An antibody at this site on a bacterial DUF3606 domain-containing protein has to reconcile two kinds of chemistry: exposed hydrophobic side chains on the strands and a helix, and charged groups around them that are costly to strip of water. The structures and binding effects described here are computed, not measured.

Target sequence: MGSETETTTKVNKYKVERVEKTEAPDGMPEGNWHRYVIGQGSSRIEGLKTGTLKAVTQHAQTVAEDLNSRAGKGNSAYAARKRK

Starting antibody Fv: VH: EVQLLESGGGLVQPGGSLRLSCAASGFYVEFHLISWVRQAPGKGLEWVSSIFAELNLDYYADSVKGRFTISRDNSKNTLYLQMNSLRAEDTAVYYCARGGNPGSSSGSSERVWGQGTTVTVSS VL: QAVLTQPASLSASPGASASLTCTLRSGISVSIYRIYWYQQKPGSPPQYLLRYDSDSDKQQGSGVPSRFSGSKDASANAGILLISGLQSEDEADYYCMIYHKGGEVFGGGTKLTVL

Backbone model:
């Protein structure tokens, strides 16, 4: 017997959780800015992109797929925390 | 935990080149405005260059335009500053700093700084 | 002419208040800029303190005591960092910064001495 939570290393996938209109960041040109939120378990990544809601949502989905690819190859920015 | 670690500093002659690295952990570099800021000995902070990789935007201070190039490698979560045609006045500690995101729903503008890497340009 | 001007030094007693100014040059107005403030102690990198644009658009840095606050003085065309209840650990260099024309501009810094 082992703890199911300790012996099962389930890696949560990055998923697009929301995309919403926002202001241009300081020092950036005006535009149709959107913020997108990608979650992995309890973690959240926020990105910024210009474009229509549909275009930014598609971009965010591509980003989530890329982040999942990096995690599978050990290239996650958080990968060092899982060495043990 | 968010960390930035600069490397690649050293002693170089005027007219030489160096490439600085900024390795990031705890966040993905392409989603933030990341800046190089330098500080000459006993002097104040001076902005050098910034990159917002998601938008293909990069910016340079007038004093370094044409000589320095900022770039990134997302697979290594690392930024670079290629410094060419170095001059004595480029002597400084070089910091990598992640900008805040003022449009974020979390509202954080917190800038995170690395420890710096020292560049000395001297004959 | 420097874009941001800070006095080079300022001294104040423990328990008193210090008002650090960051003056924008003529031709640019403090009213339309977010003013960012950083603290730097000897041998260390800078640390973010806070930003201020208005009372409804401001942000305190994580772990920064509430005795640090920002404001603007429109008649002086300046951002203000107020440090009340001064403590010896507040002795440091303080920099203001704005995003300007696609880049960042820092003030020259103020050395605060707590006597």

Numbering is sequential along each chain. At the outset, heavy-chain Y28 and F31 lie against the target surface around I45 and L67, CDR-H2 meets target M28, W33 and L48, CDR-H3 reaches target R35 and E46, and the light chain faces target E23 and D26. Each round is compared with the reference, the best design up to that point.

## Round 1: heavy-chain S104N

Heavy-chain S104N leaves predicted binding about the same. The serine hydrogen-bonds to target E46, whereas the asparagine gives up that bond and only grazes target R35. This suggests that the bond contributes little, and the starting design remains the reference.

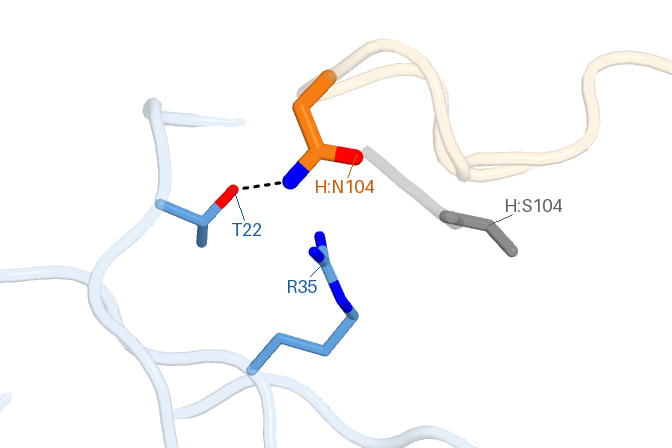
Heavy-chain S104N near target T22 and R35, with the old binder laid onto the new pose, the old side chain gray, the new one orange and target residues blue. Each close-up shows one of several predicted models, with close polar atoms joined by dashes; the text counts only contacts that most of the models share.

## Round 2: heavy-chain F31I

Heavy-chain F31I is predicted to impair binding. In CDR-H1, the phenylalanine rests against target I45, V63 and L67, while the isoleucine variant cannot be placed reliably. Isoleucine is also hydrophobic, so the patch probably needs the ring's reach and flat face. Phenylalanine stays.

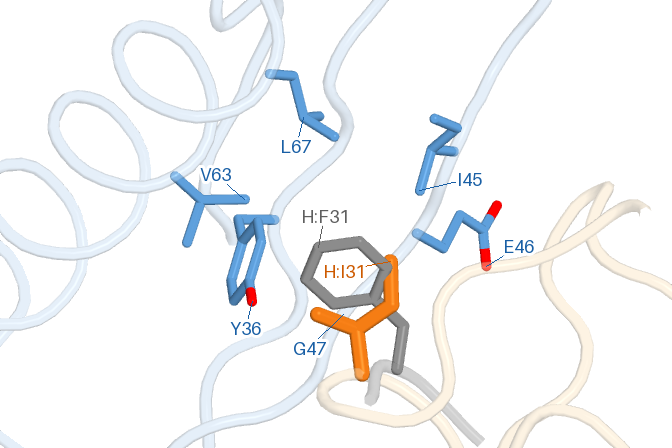
Heavy-chain F31I with target Y36, I45, V63 and L67.

## Round 3: heavy-chain S105T

Heavy-chain S105T is computed to be roughly neutral. Threonine preserves the serine's hydrogen bond to target E46, adds bonds to target R18 and R35, and leans against the latter. Such polar contacts may merely replace bonds to water, and the mutation is not carried forward.

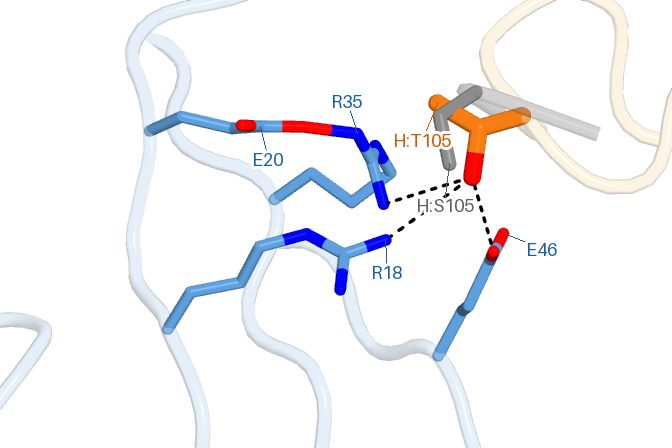
Heavy-chain S105T among target R18, E20, R35 and E46.

## Round 4: heavy-chain Y28S

Heavy-chain Y28S comes out behind in the prediction. The tyrosine hydrogen-bonds to target Y14 and S76 and nestles among target I45, L67, R70 and S76 through Y78. The serine variant's pose is uncertain, but so short a side chain presumably cannot span this surface. Tyrosine is retained.

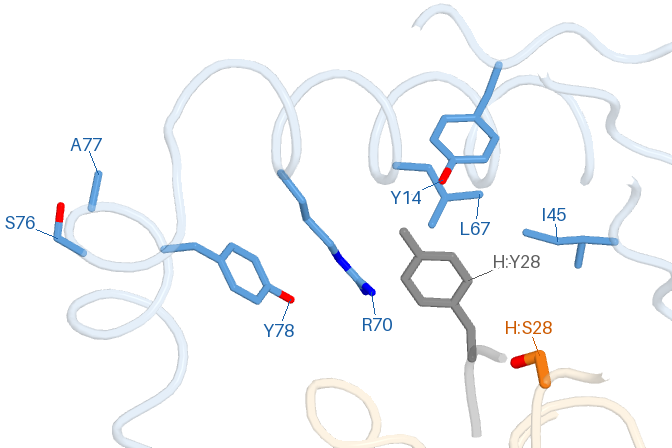
Heavy-chain Y28S with target Y14, I45, L67, R70, S76 and Y78.

## Round 5: heavy-chain S106G

Heavy-chain S106G is predicted to improve binding and becomes the reference. Neither residue holds a steady contact with the target, so contacts do not explain the gain. Glycine allows backbone angles that serine disfavors, which might help CDR-H3 settle.

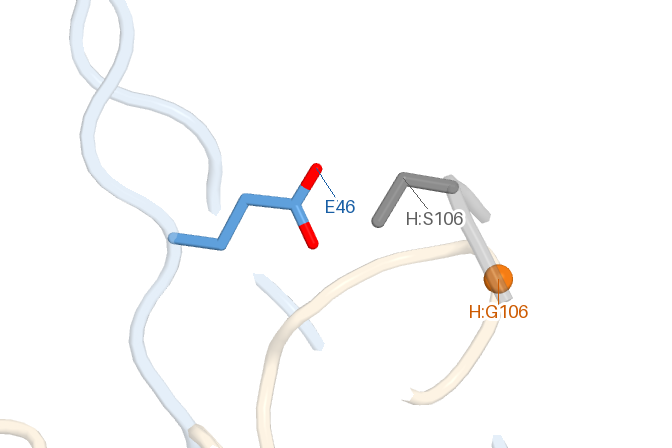
Heavy-chain S106G shown with target E46.

## Round 6: heavy-chain L57V

Heavy-chain L57V comes out about level in the prediction. This CDR-H2 leucine only brushes target M28, and the shorter valine makes no lasting contact. There is apparently little to lose here, and the reference keeps leucine.

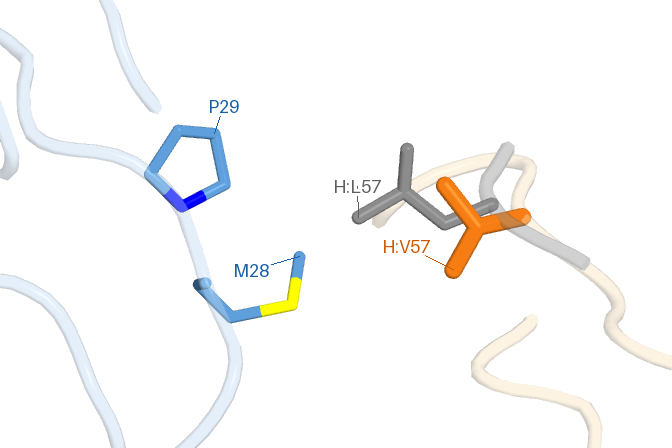
Heavy-chain L57V near target M28 and P29.

## Round 7: heavy-chain G26M and light-chain R34E

Together, heavy-chain G26M and light-chain R34E are computed to be unfavorable. In the reference, the glycine forms a backbone-to-backbone hydrogen bond with target A77, and the CDR-L1 arginine forms a salt bridge with target D26. The variant has no dependable pose. Glutamate could repel the aspartate, and methionine could disturb the CDR-H1 backbone, but their effects cannot be separated. Neither is kept.

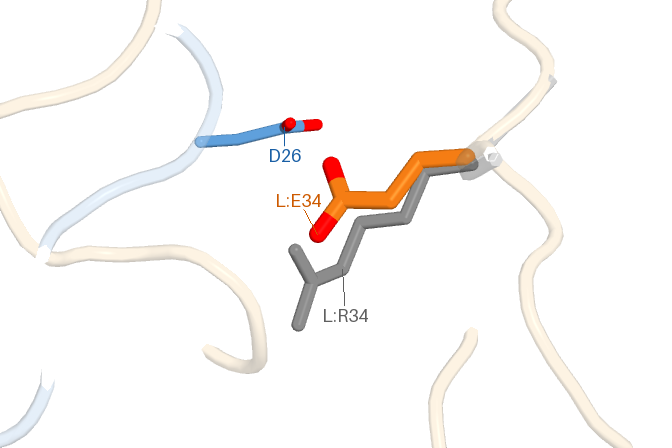
Light-chain R34E and target D26, with the variant laid onto the earlier design's pose.

## Round 8: heavy-chain F31H

Heavy-chain F31H gives a much poorer predicted binder and is dropped. In this reference the phenylalanine contacts target Y36 as well as I45, V63 and L67; the histidine's placement is unresolved. Histidine is aromatic but smaller and more polar. Read alongside isoleucine, it suggests that this position needs both a ring and hydrophobicity.

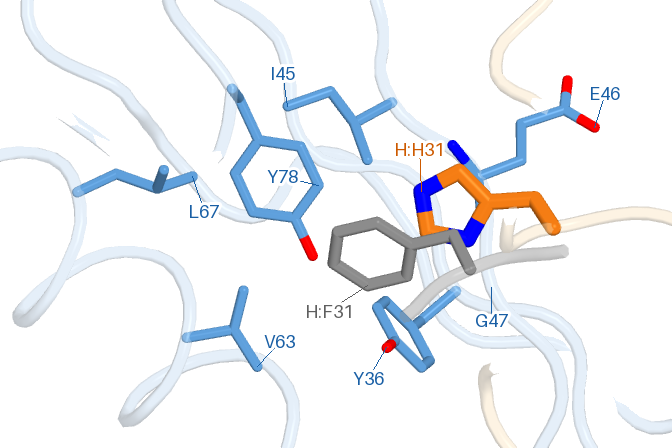
Heavy-chain F31H with target Y36, I45, V63, L67 and Y78.

## Round 9: heavy-chain Y28H and F31D

Combining heavy-chain Y28H and F31D is predicted to impair binding. The original rings share the surface around target I45 and L67, and no trustworthy arrangement emerges for their replacements. A smaller polar ring and a carboxylate probably suit this greasy patch poorly, though neither mutation can be blamed alone. The reference stands.

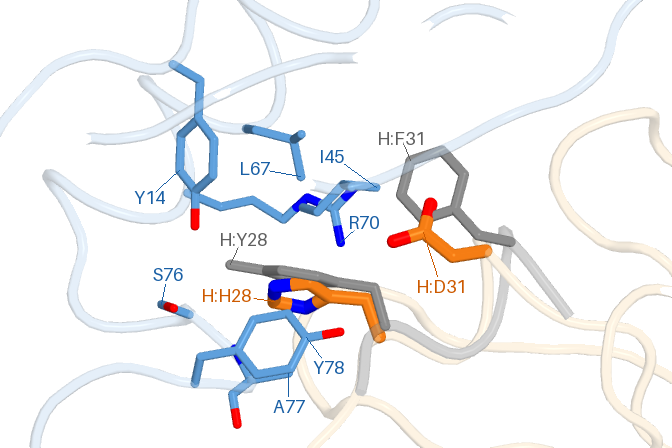
Heavy-chain Y28H and F31D near target Y14, I45, L67 and Y78, with the variant laid onto the earlier design's pose.

## Round 10: light-chain G102Y

With light-chain G102Y, predicted binding is essentially unchanged. The CDR-L3 glycine just skims target G27, whereas tyrosine lies across target G27, M28 and P29. Elsewhere, heavy-chain Y28 loses its hydrogen bond to target S76, so gain and loss may cancel. Glycine remains.

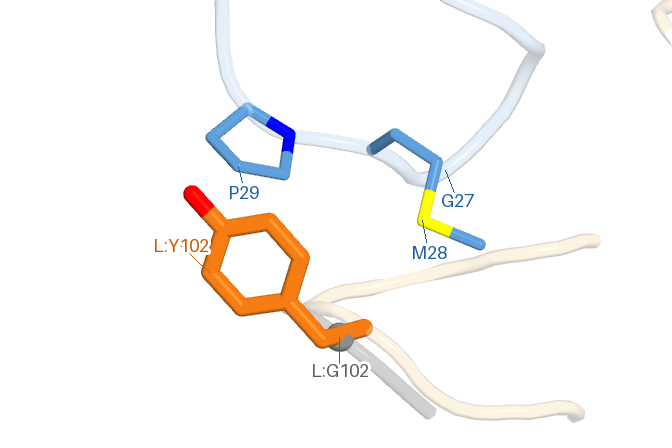
Light-chain G102Y beside target G27, M28 and P29.

## Round 11: heavy-chain Y59L

Heavy-chain Y59L is computed to be unfavorable and is set aside. The CDR-H2 tyrosine makes only glancing contact with target G27, M28 and P29, and leucine makes no steady contact. That small loss hardly explains the result; perhaps the ring also supports the neighboring antibody loops.

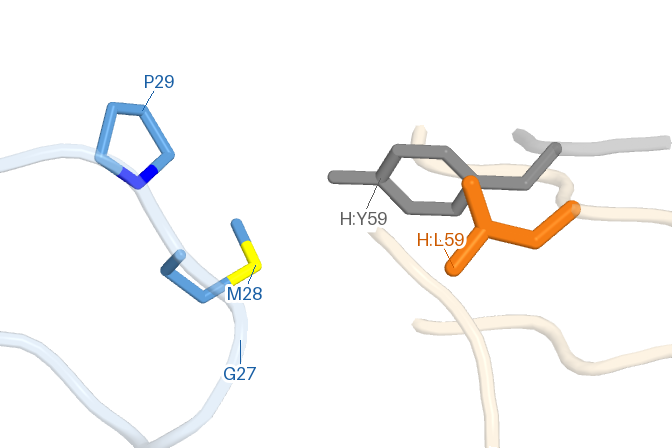
Heavy-chain Y59L near target G27, M28 and P29.

## Round 12: heavy-chain L55Y

Heavy-chain L55Y makes a poorer predicted binder. The CDR-H2 leucine fits against target W33 and K49, whose ring and long aliphatic stem suit a nonpolar partner. The tyrosine variant cannot be positioned with confidence, so crowding is only a plausible explanation. Leucine stays.

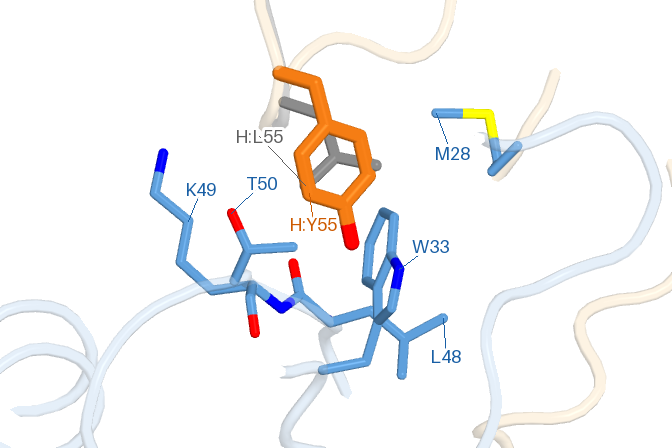
Heavy-chain L55Y with target M28, W33, L48, K49 and T50.

## Round 13: light-chain R34L

Light-chain R34L comes out far behind in the prediction. Leucine cannot reproduce the arginine's salt bridge to target D26, and the modelled pose becomes unreliable. With this position now changed alone, the result suggests that pairing with the aspartate matters a great deal. Arginine is retained.

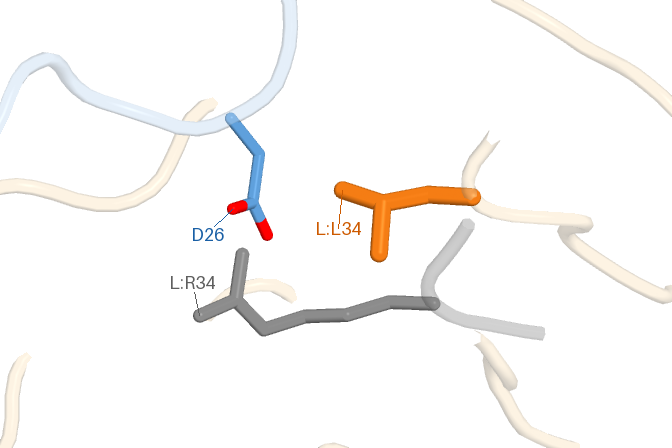
Light-chain R34L with target D26.

## Round 14: light-chain I35R and D53N

Light-chain I35R and D53N together are computed to be favorable, and both enter the reference. These CDR-L1 and CDR-L2 positions have no persistent target contact before or after. Both mutations shift the charge in the positive direction, which might suit the target's acidic E23 and D26 at a distance, or they may adjust the antibody's loops. Neither can be credited separately.

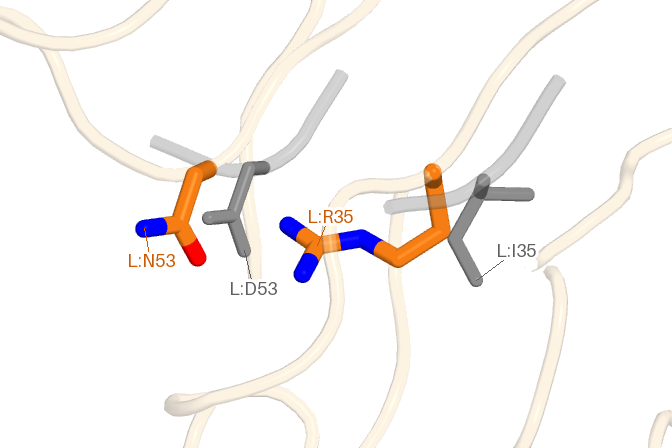
Light-chain I35R and D53N, with no target residue close enough to be drawn.

## Round 15: heavy-chain P102K

Heavy-chain P102K comes out ahead in the prediction and is kept. The CDR-H3 proline sits against target D26, while lysine makes only faint contact with target E23 and D26. Heavy-chain F31 also loses contact with target L67, so the contacts alone do not account for the gain. A positive charge near the acidic loop, or a backbone freed from proline, may be responsible.

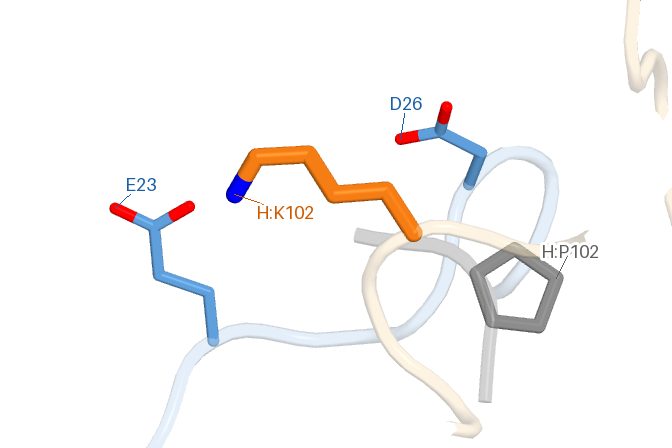
Heavy-chain P102K near target E23 and D26.

## The resulting design and what the site favors

The best design of the series carries heavy-chain P102K and S106G with light-chain I35R and D53N. It is a far better predicted binder than the start, with a moderately confident modelled interface.

Final sequence: VH: EVQLLESGGGLVQPGGSLRLSCAASGFYVEFHLISWVRQAPGKGLEWVSSIFAELNLDYYADSVKGRFTISRDNSKNTLYLQMNSLRAEDTAVYYCARGGNKGSSGGSSERVWGQGTTVTVSS VL: QAVLTQPASLSASPGASASLTCTLRSGISVSIYRRYWYQQKPGSPPQYLLRYNSDSDKQQGSGVPSRFSGSKDASANAGILLISGLQSEDEADYYCMIYHKGGEVFGGGTKLTVL

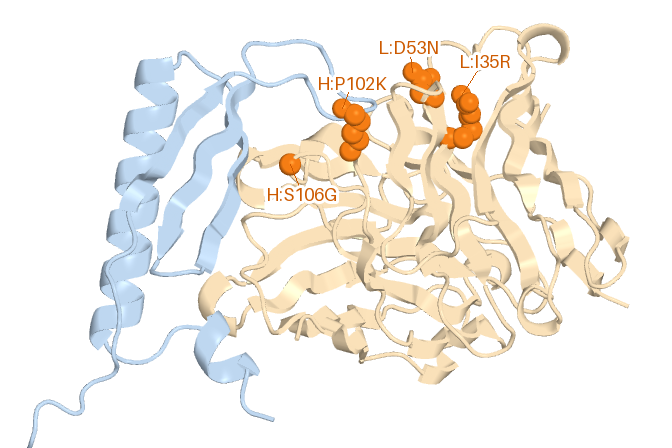
The whole final complex, with the target pale blue, the binder pale orange and side chains that differ from the start as orange spheres.

The predictions favor large aromatic residues over the target's hydrophobic patch: heavy-chain Y28 against target I45, L67 and Y78, and heavy-chain F31 against target I45 and V63. They prefer leucine to tyrosine at heavy-chain 55, beside target W33, L48 and K49, and the reverse at heavy-chain 59. At the acidic loop they favor light-chain R34 paired with target D26, which also takes a hydrogen bond from light-chain Y36.

Other modelled contacts are untested by mutation. Heavy-chain E30 forms a salt bridge with target R70, heavy-chain F52 covers target M28 and L48, and heavy-chain E54 hydrogen-bonds to target Y36 and H59.

Around this core, the predicted gains accompany added positive charge and a potentially more flexible CDR-H3, at positions with little or no direct contact. Extra contacts at heavy-chain 105 or light-chain 102 bring no clear benefit. Above all, the predictions argue against replacing the CDR-H1 rings with smaller or more polar side chains, and against leaving target D26 without its arginine.